Side-chain swaps in a minibinder against a thioredoxin-like ferredoxin

The target is a bacterial thioredoxin-like [2Fe-2S] ferredoxin.

Target sequence: MVTIAICVGSSCHLKGAYDIIHQCEETISKLGLRDQVELKGTFCLGKCSQEGVTIVIDDEIETGVTPDNFQRIFKEKVMVKVKED

Starting binder: NLIEELIEIIKKIAGGDEEVVRRLVRVVERFERIMEEKGSKRRPFMEDILEEFLRYAEEKPDDPEVIEELIEDFEAFIEFIEKQ

The predicted pose of the binder on its target:
């Protein structure tokens, strides 16, 4: 099970975080990954970058995530872990 | 009722500061109202966020500046979601 936690603890990127949550839900559903990928929210002080949203994939922190680059990050960081089974 | 389930945690976080108690109660009440309005598909996700918020606040020392910042960030998140 790969866990994706999307940080909502900083007001500076709330719109981006909401959009990324939506994209993530759609991607998991579209690819049939509900049993392999868990989406959750998290509250992480001080890890928000000014240009993007912070997310945590299992224990790896990704900063600077945007709606424009999220699909690339999902492919490069999440799908690799899903395939390691 | 989330307030009844969480009141002991709220009081522990507040450390005897009645203003902090009132603000935390207001945050949880607002959260419940939004969950009723937005429907059930987002509710488990939003409950996780609330739980993480409270766990972070509970684990911090009694530092009013940290608690104030946490409350303000969560209030901003709630306000944004309410407008969607």
């Amino acid at each position: 099970m790969v866990t994706i936690a999307i940080c909502v603890g900083s007001s500076c990127h709330l719109k981006g975080a909401y959009d990324i949550i939506h994209q993530c839900e759609e991607t998991i559903s579209k690819l049939g990954l509900r049993d392999q990928v868990e989406l959750k929210g998290t509250f992480c002080l001080g890890k928000c970058s000014q240009e993007g949203v912070t997310i945590v994939i299992d224990d790896e922190i990704e900063t600077g995530v945007t709606p424009d680059n999220f699909q690339r990050i999902f492919k490069e960081k999440v799908m690799v872990k899903v395939k390691e089974d | 009722n989330l307030i009844e389930e969480l009141i002991e945690i709220i009081k522990k976080i507040a450390g005897g500061d009645e203003e902090v108690v009132r603000r935390l109660v207001r945050v949880v009440e607002r959260f419940e109202r939004i969950m009723e309005e937005k429907g059930s598909k987002r509710r488990p996700f939003m409950e996780d966020i609330l739980e993480e918020f409270l766990r972070y606040a509970e684990e911090k020392p009694d530092d009013p500046e940290v608690i104030e910042e946490l409350i303000e960030d969560f209030e901003a998140f709630i306000e944004f979601i309410e407008k969607q």

Every structure and binding outcome here is predicted by computation rather than measured.

1. Problem: The template, or best design so far, is initially the starting binder. Its Ile49 touches target Val8 and Gly41, Glu52 touches Thr42, and Leu70 touches Phe43 and Leu45. Estimate whether I49F/E52K/L70R improves, impairs, or maintains binding. Solution: Likely impairs. The variant cannot be placed reliably on the target. Added bulk, reversed charge, or a charge against hydrophobic residues could each be responsible.

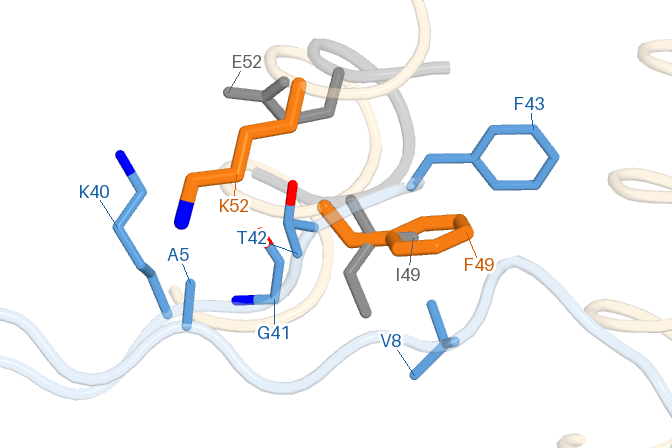
I49F and E52K near target Val8, Gly41 and Thr42, with the variant overlaid on the earlier pose (old side chains gray, new orange, target blue). Only one of the repeated predictions is pictured each time, with dashes for its possible hydrogen bonds; a bond that most other predictions lack is treated as absent in the text.

2. Problem: Binder Phe74 contacts target Phe43, while Phe77 meets Val8 and Leu14. Is F74I/F77L predicted to weaken or strengthen the grip? Solution: Weaken it. No dependable binding mode emerges. The smaller side chains may underfill the space the rings occupied.

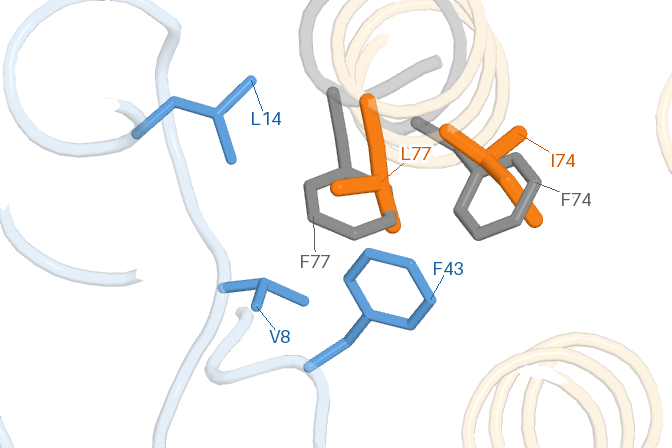
F74I and F77L with target Val8, Leu14 and Phe43.

3. Problem: Binder Tyr56 touches target Cys44, and Asp73 lies against Gly9 and Phe43. Is predicted binding diminished in the Y56V/D73Y variant? Solution: Yes, diminished. Its placement is too uncertain to read contacts, though a ring at 73 might crowd the target's Gly9 loop.

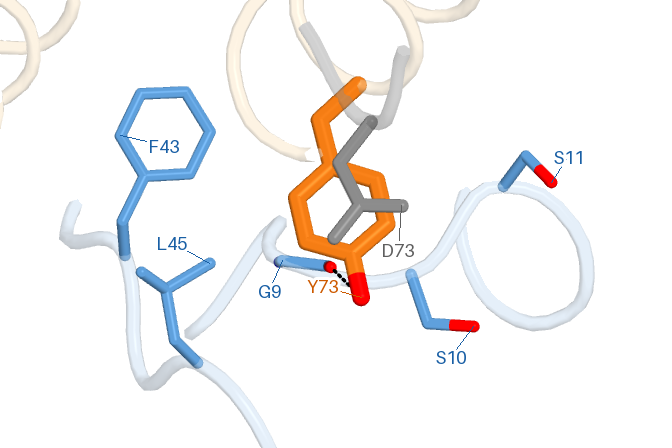
D73Y near target Gly9, Phe43 and Leu45.

4. Problem: Binder Asp48 only grazes target Lys40. Estimate the effect of D48S on binding. Solution: Likely improves. Ser48 rests against Lys40 and hydrogen-bonds to the target's Gly41 backbone, while binder Glu52 gains a hydrogen bond to target Thr42. A small hydroxyl side chain probably fits this strand better than a carboxylate. This variant becomes the template.

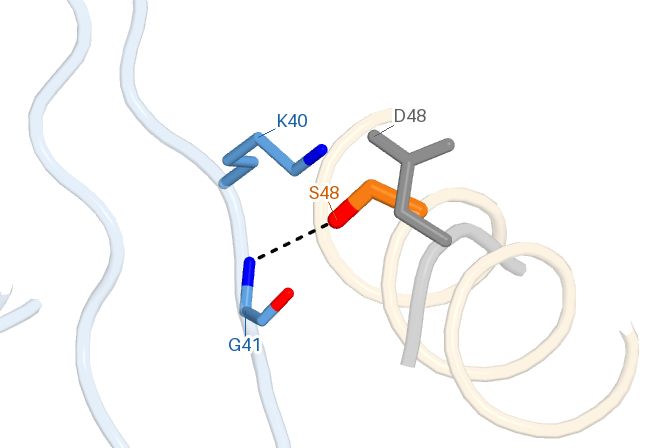
D48S beside target Lys40 and Gly41.

5. Problem: Binder Tyr56 now touches target Phe43 and Leu45 and hydrogen-bonds to the Phe43 backbone; Lys60 has no steady contact. Should Y56K/K60Y weaken or strengthen the modelled grip? Solution: Strengthen it. Lys56 keeps the hydrogen bond but gives up the packing, and Tyr60 brushes target Leu45. These contacts do not readily explain the gain. Both swaps enter the template.

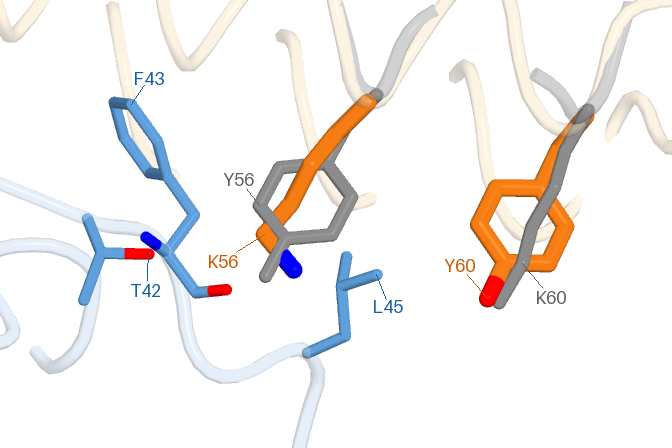
Y56K and K60Y with target Thr42, Phe43 and Leu45.

6. Problem: Binder Phe45 sits against target Ile21, Leu39, Lys40 and Gly41, and Phe77 against Val8 and Leu14. Is computed binding diminished in F45A/F77G? Solution: Yes, greatly, and no credible docking remains. Removing both rings probably hollows out the hydrophobic interface, and glycine may also loosen the binder's helix.

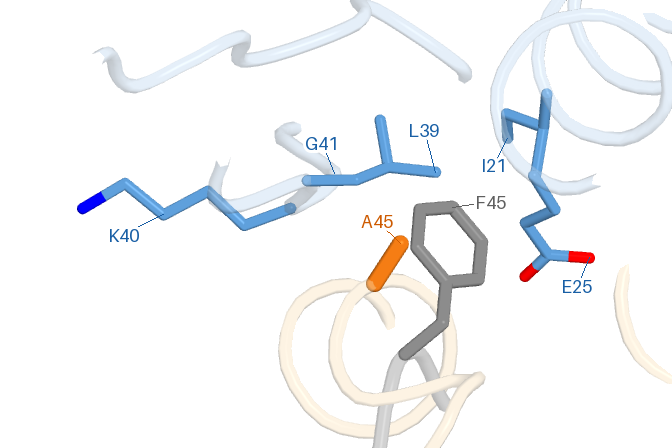
F45A with target Ile21, Leu39, Lys40 and Gly41.

7. Problem: Binder Arg42 hydrogen-bonds to target Tyr18 and His22 and forms a salt bridge with Glu25. Ile49 touches Val8, Gly41 and Phe43; Glu69 touches Leu45 and hydrogen-bonds to the Gly46 backbone. Estimate how R42L/I49V/E69Q affects binding. Solution: Likely improves, despite the lost polar bonds. Leu42 meets target His22, Val49 retains Val8 and Phe43, and Gln69 skims Leu45. Binder Phe45 now reaches target Val8, suggesting a snugger hydrophobic fit, though no single swap can be credited. All three join the template.

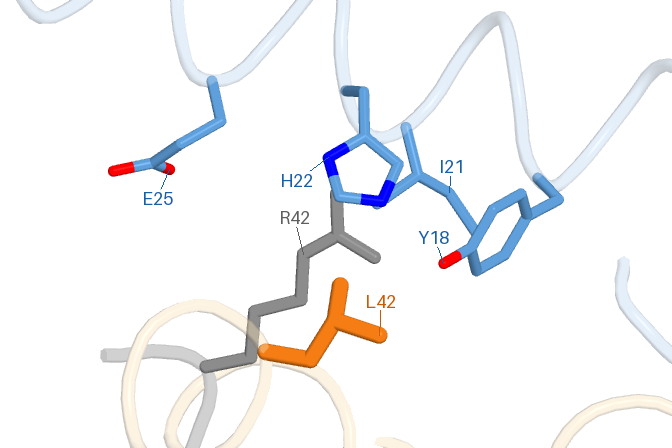
R42L with target Tyr18, Ile21, His22 and Glu25.

8. Problem: Binder Glu52 forms a salt bridge with target Lys40, touches Gly41 and hydrogen-bonds to Thr42. Phe74 contacts Phe43, and Phe80 spans Leu14, Lys15 and Tyr18. Would E52S/F74L/F80P weaken or strengthen the predicted grip? Solution: Weaken it. Ser52 and Leu74 both touch target Phe43, but the glutamate's bonds are gone, and Pro80 keeps only Tyr18. Those losses, or proline straining the helix, could explain the drop.

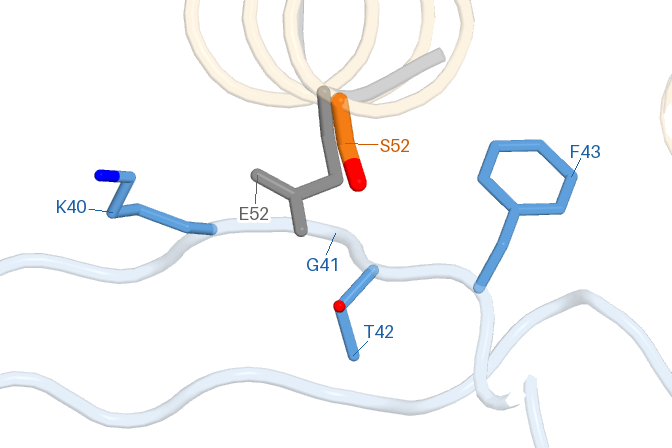
E52S with target Lys40, Gly41, Thr42 and Phe43.

9. Problem: Binder Lys56 hydrogen-bonds to the target's Phe43 backbone, Tyr60 brushes Leu45, and Gln84 touches Tyr18. Is modelled binding diminished in K56H/Y60F/Q84V? Solution: Yes, sharply. His56 touches target Phe43 without the hydrogen bond, Phe60 has no lasting contact, and Val84 retains Tyr18. The missing bond may contribute, although the contact changes look modest for such a fall.

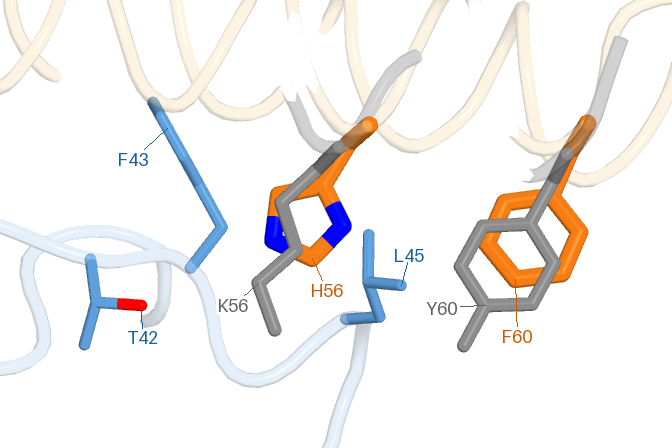
K56H and Y60F near target Thr42, Phe43 and Leu45.

10. Problem: Binder Leu42 contacts target His22, and Phe53 rests on Phe43. Estimate what L42I/F53E does to binding. Solution: Likely impairs, severely. Ile42 only grazes the target helix. Glu53 hydrogen-bonds to target Thr42 and the Phe43 backbone, while binder Glu52 loses Gly41 and Thr42. The new bonds probably cannot repay replacing an aromatic partner with a charge.

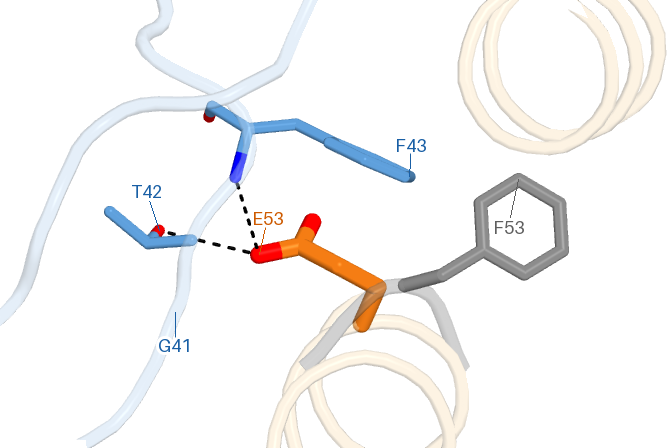
F53E with target Gly41, Thr42 and Phe43.

11. Problem: Binder Tyr60 brushes target Leu45, Asp73 touches Gly9 and Phe43, and Phe80 covers Leu14, Lys15 and Tyr18. Is Y60Q/D73F/F80V expected to weaken or strengthen the grip? Solution: Weaken it greatly. Gln60 loses contact, Val80 gives up target Leu14, and Phe73 meets Val8 and Leu14 instead. Binder Phe74 and Phe77 lose target Phe43 and Val8, respectively, suggesting that the new ring disrupts their seating.

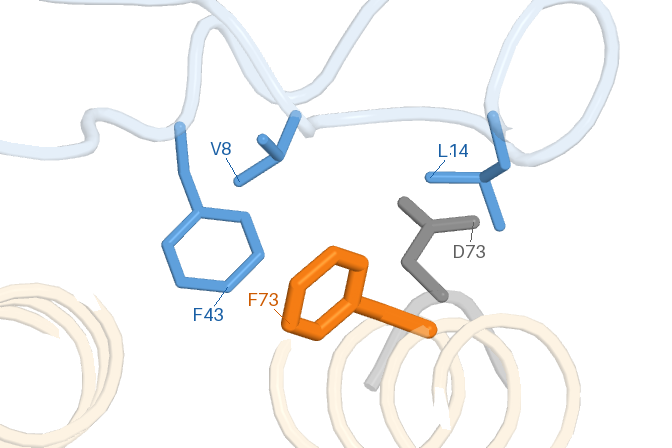
D73F with target Val8, Leu14 and Phe43, the old binder superimposed on the new pose.

12. Problem: Binder Phe45 nestles among target Ile6, Val8, Ile21 and Leu39 through Gly41. Lys56 bonds to the Phe43 backbone, and Gln69 skims Leu45. Is predicted binding diminished in F45D/K56I/Q69I? Solution: Yes, heavily. Asp45 holds no stable contact, Ile56 trades the hydrogen bond for packing against target Phe43 and Leu45, and Ile69 still skims Leu45. Binder Ser48 also loses its hydrogen bond. A short, charged side chain probably cannot fill the ring's hydrophobic site.

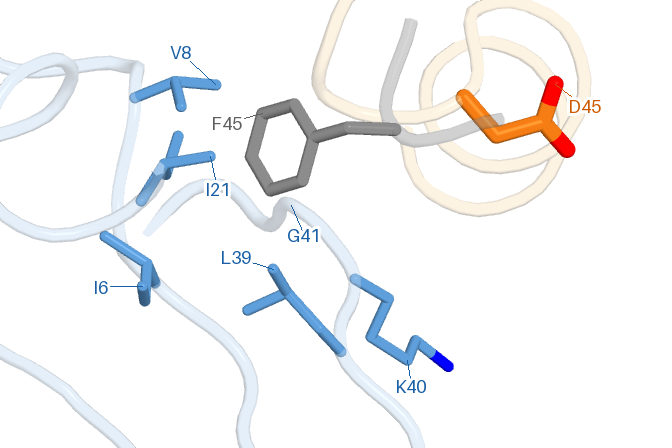
F45D with target Ile6, Val8, Ile21, Leu39, Lys40 and Gly41.

13. Problem: Binder Leu42 touches target His22, Glu52 bonds to Lys40 and Thr42, and Phe53 meets Phe43. Estimate whether L42V/E52L/F53K improves, impairs, or maintains binding. Solution: Likely impairs, by a wide margin. The complex has no trustworthy arrangement. Leucine cannot make the glutamate's bonds and lysine is a poor substitute for a ring, but their effects cannot be separated.

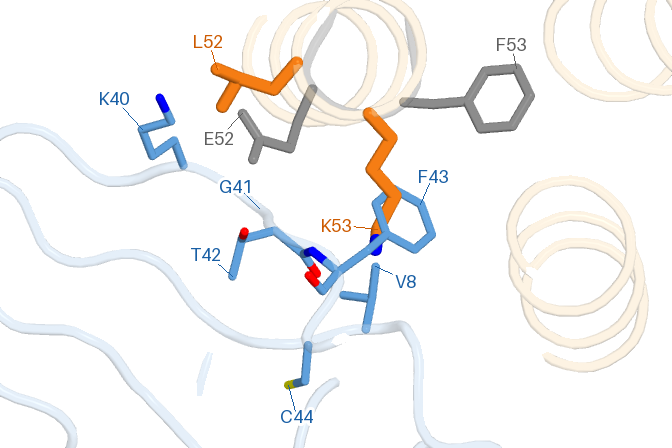
E52L and F53K near target Lys40, Thr42 and Phe43, with the variant overlaid on the earlier pose.

14. Problem: Binder Asp73 lies against target Gly9 and Phe43, and Phe77 against Val8 and Leu14. Should D73E/F77H weaken or strengthen the computed grip? Solution: Weaken it substantially. Glu73 adds hydrogen bonds to the target's Leu45 and Gly46 backbone. His77 keeps Val8 and hydrogen-bonds to Tyr18 but loses Leu14. Hydrophobic coverage here may matter more than extra polar bonds.

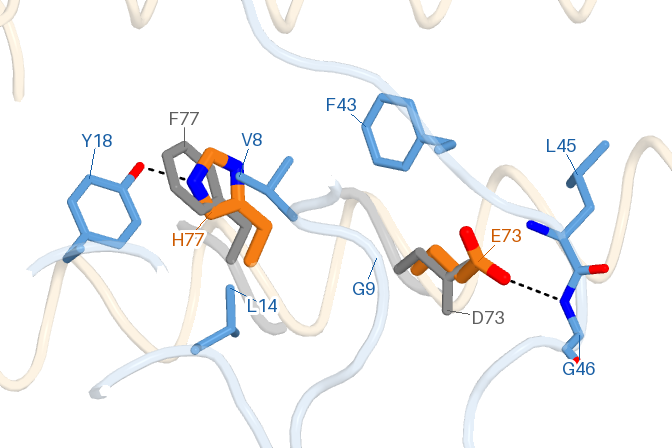
D73E and F77H with target Val8, Gly9, Leu14, Tyr18, Leu45 and Gly46.

15. Problem: Binder Phe77 bridges target Val8 and Leu14. Is modelled binding diminished in the F77L variant? Solution: Yes, drastically. Leu77 reaches only Val8, and binder Glu52 slips from target Gly41. This lone swap suggests that hydrophobicity is insufficient without the ring's size and shape, consistent with every earlier replacement at 77.

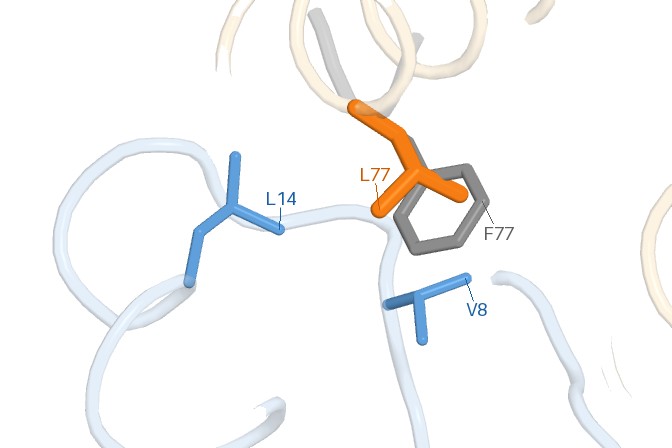
F77L with target Val8 and Leu14.

16. Problem: Binder Glu52 bonds to target Lys40 and Thr42, Lys56 bonds to the Phe43 backbone, and Val66 touches Leu45. Estimate the effect of E52I/K56Q/V66I on binding. Solution: Likely impairs. Gln56 and Ile66 preserve their predecessors' contacts, whereas Ile52 touches target Thr42 and Phe43 without polar bonds. Binder Phe77 also loses target Leu14. Losing the glutamate is a plausible cause.

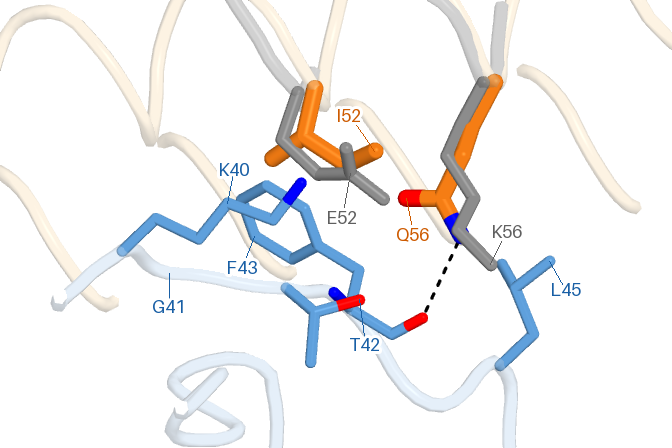
E52I and K56Q near target Lys40, Thr42 and Phe43.

17. Problem: Neither binder Glu19 nor Lys41 steadily touches the target. Would E19R/K41R weaken or strengthen the predicted grip? Solution: Strengthen it. Neither arginine makes a lasting contact, but binder Leu42 gains target Ile21. The effect may be indirect, and the contacts leave its cause unclear. This variant becomes the template.

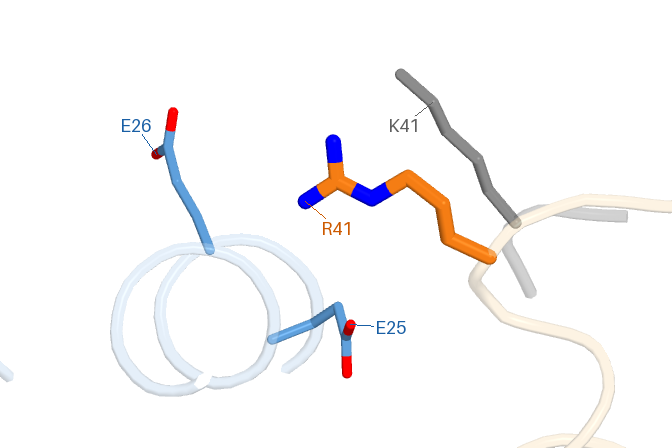
K41R with target Glu25 and Glu26.

18. Problem: Binder Leu24 has no steady target contact, while Phe53 leans on target Phe43. Is computed binding diminished in L24A/F53L? Solution: Yes, greatly. Ala24 remains out of contact and Leu53 still touches Phe43, but binder Leu42 loses target Ile21. Leucine may cover Phe43 less well, or alanine may disturb the binder's own packing.

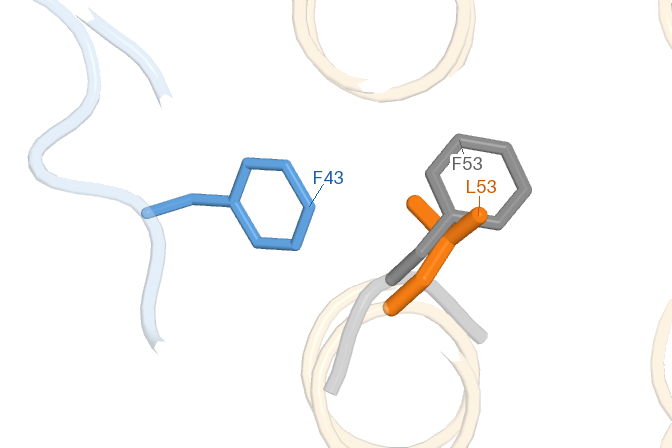
F53L beside target Phe43.

The best design is variant 17, carrying E19R/K41R/R42L/D48S/I49V/Y56K/K60Y/E69Q. It is predicted to bind far better than the starting binder, with a confidently modelled interface.

Final binder: NLIEELIEIIKKIAGGDERVVRRLVRVVERFERIMEEKGSRLRPFMESVLEEFLRKAEEYPDDPEVIEQLIEDFEAFIEFIEKQ

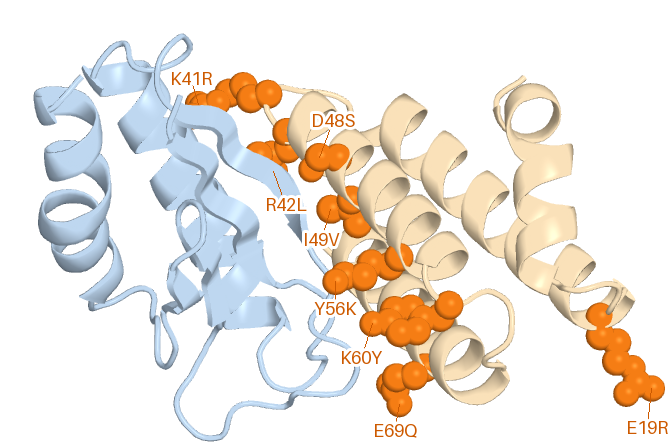
The final complex, with the target pale blue, the binder pale orange, and side chains that differ from the start as orange spheres.

Against this target, the predictions favor a broad hydrophobic face on the binder's third and fourth helices. Phe77 has the clearest support, spanning target Val8 and Leu14 where leucine falls short. Binder Phe45 fills the site around target Val8, Ile21 and Leu39, and Phe80 covers Leu14, Lys15 and Tyr18. Binder Val49, Phe53, Leu70 and Phe74 surround target Phe43, while Leu42 lies against the target helix at Ile21 and His22.

Along the target strand, the predictions favor precisely placed polar groups: a small Ser48 bonding to the Gly41 backbone and Glu52 bonding to Thr42. They also favor keeping the binder's short Asp73 by target Gly9, and the Lys56 and Tyr60 pairing near target Phe43 and Leu45.

They disfavor shrinking the interface phenylalanines or making them polar, adding a ring at binder position 73, and replacing Glu52. Extra hydrogen bonds do not appear to compensate for lost hydrophobic fit. Only D48S and F77L are tested alone, so the other preferences are inferred from combined swaps.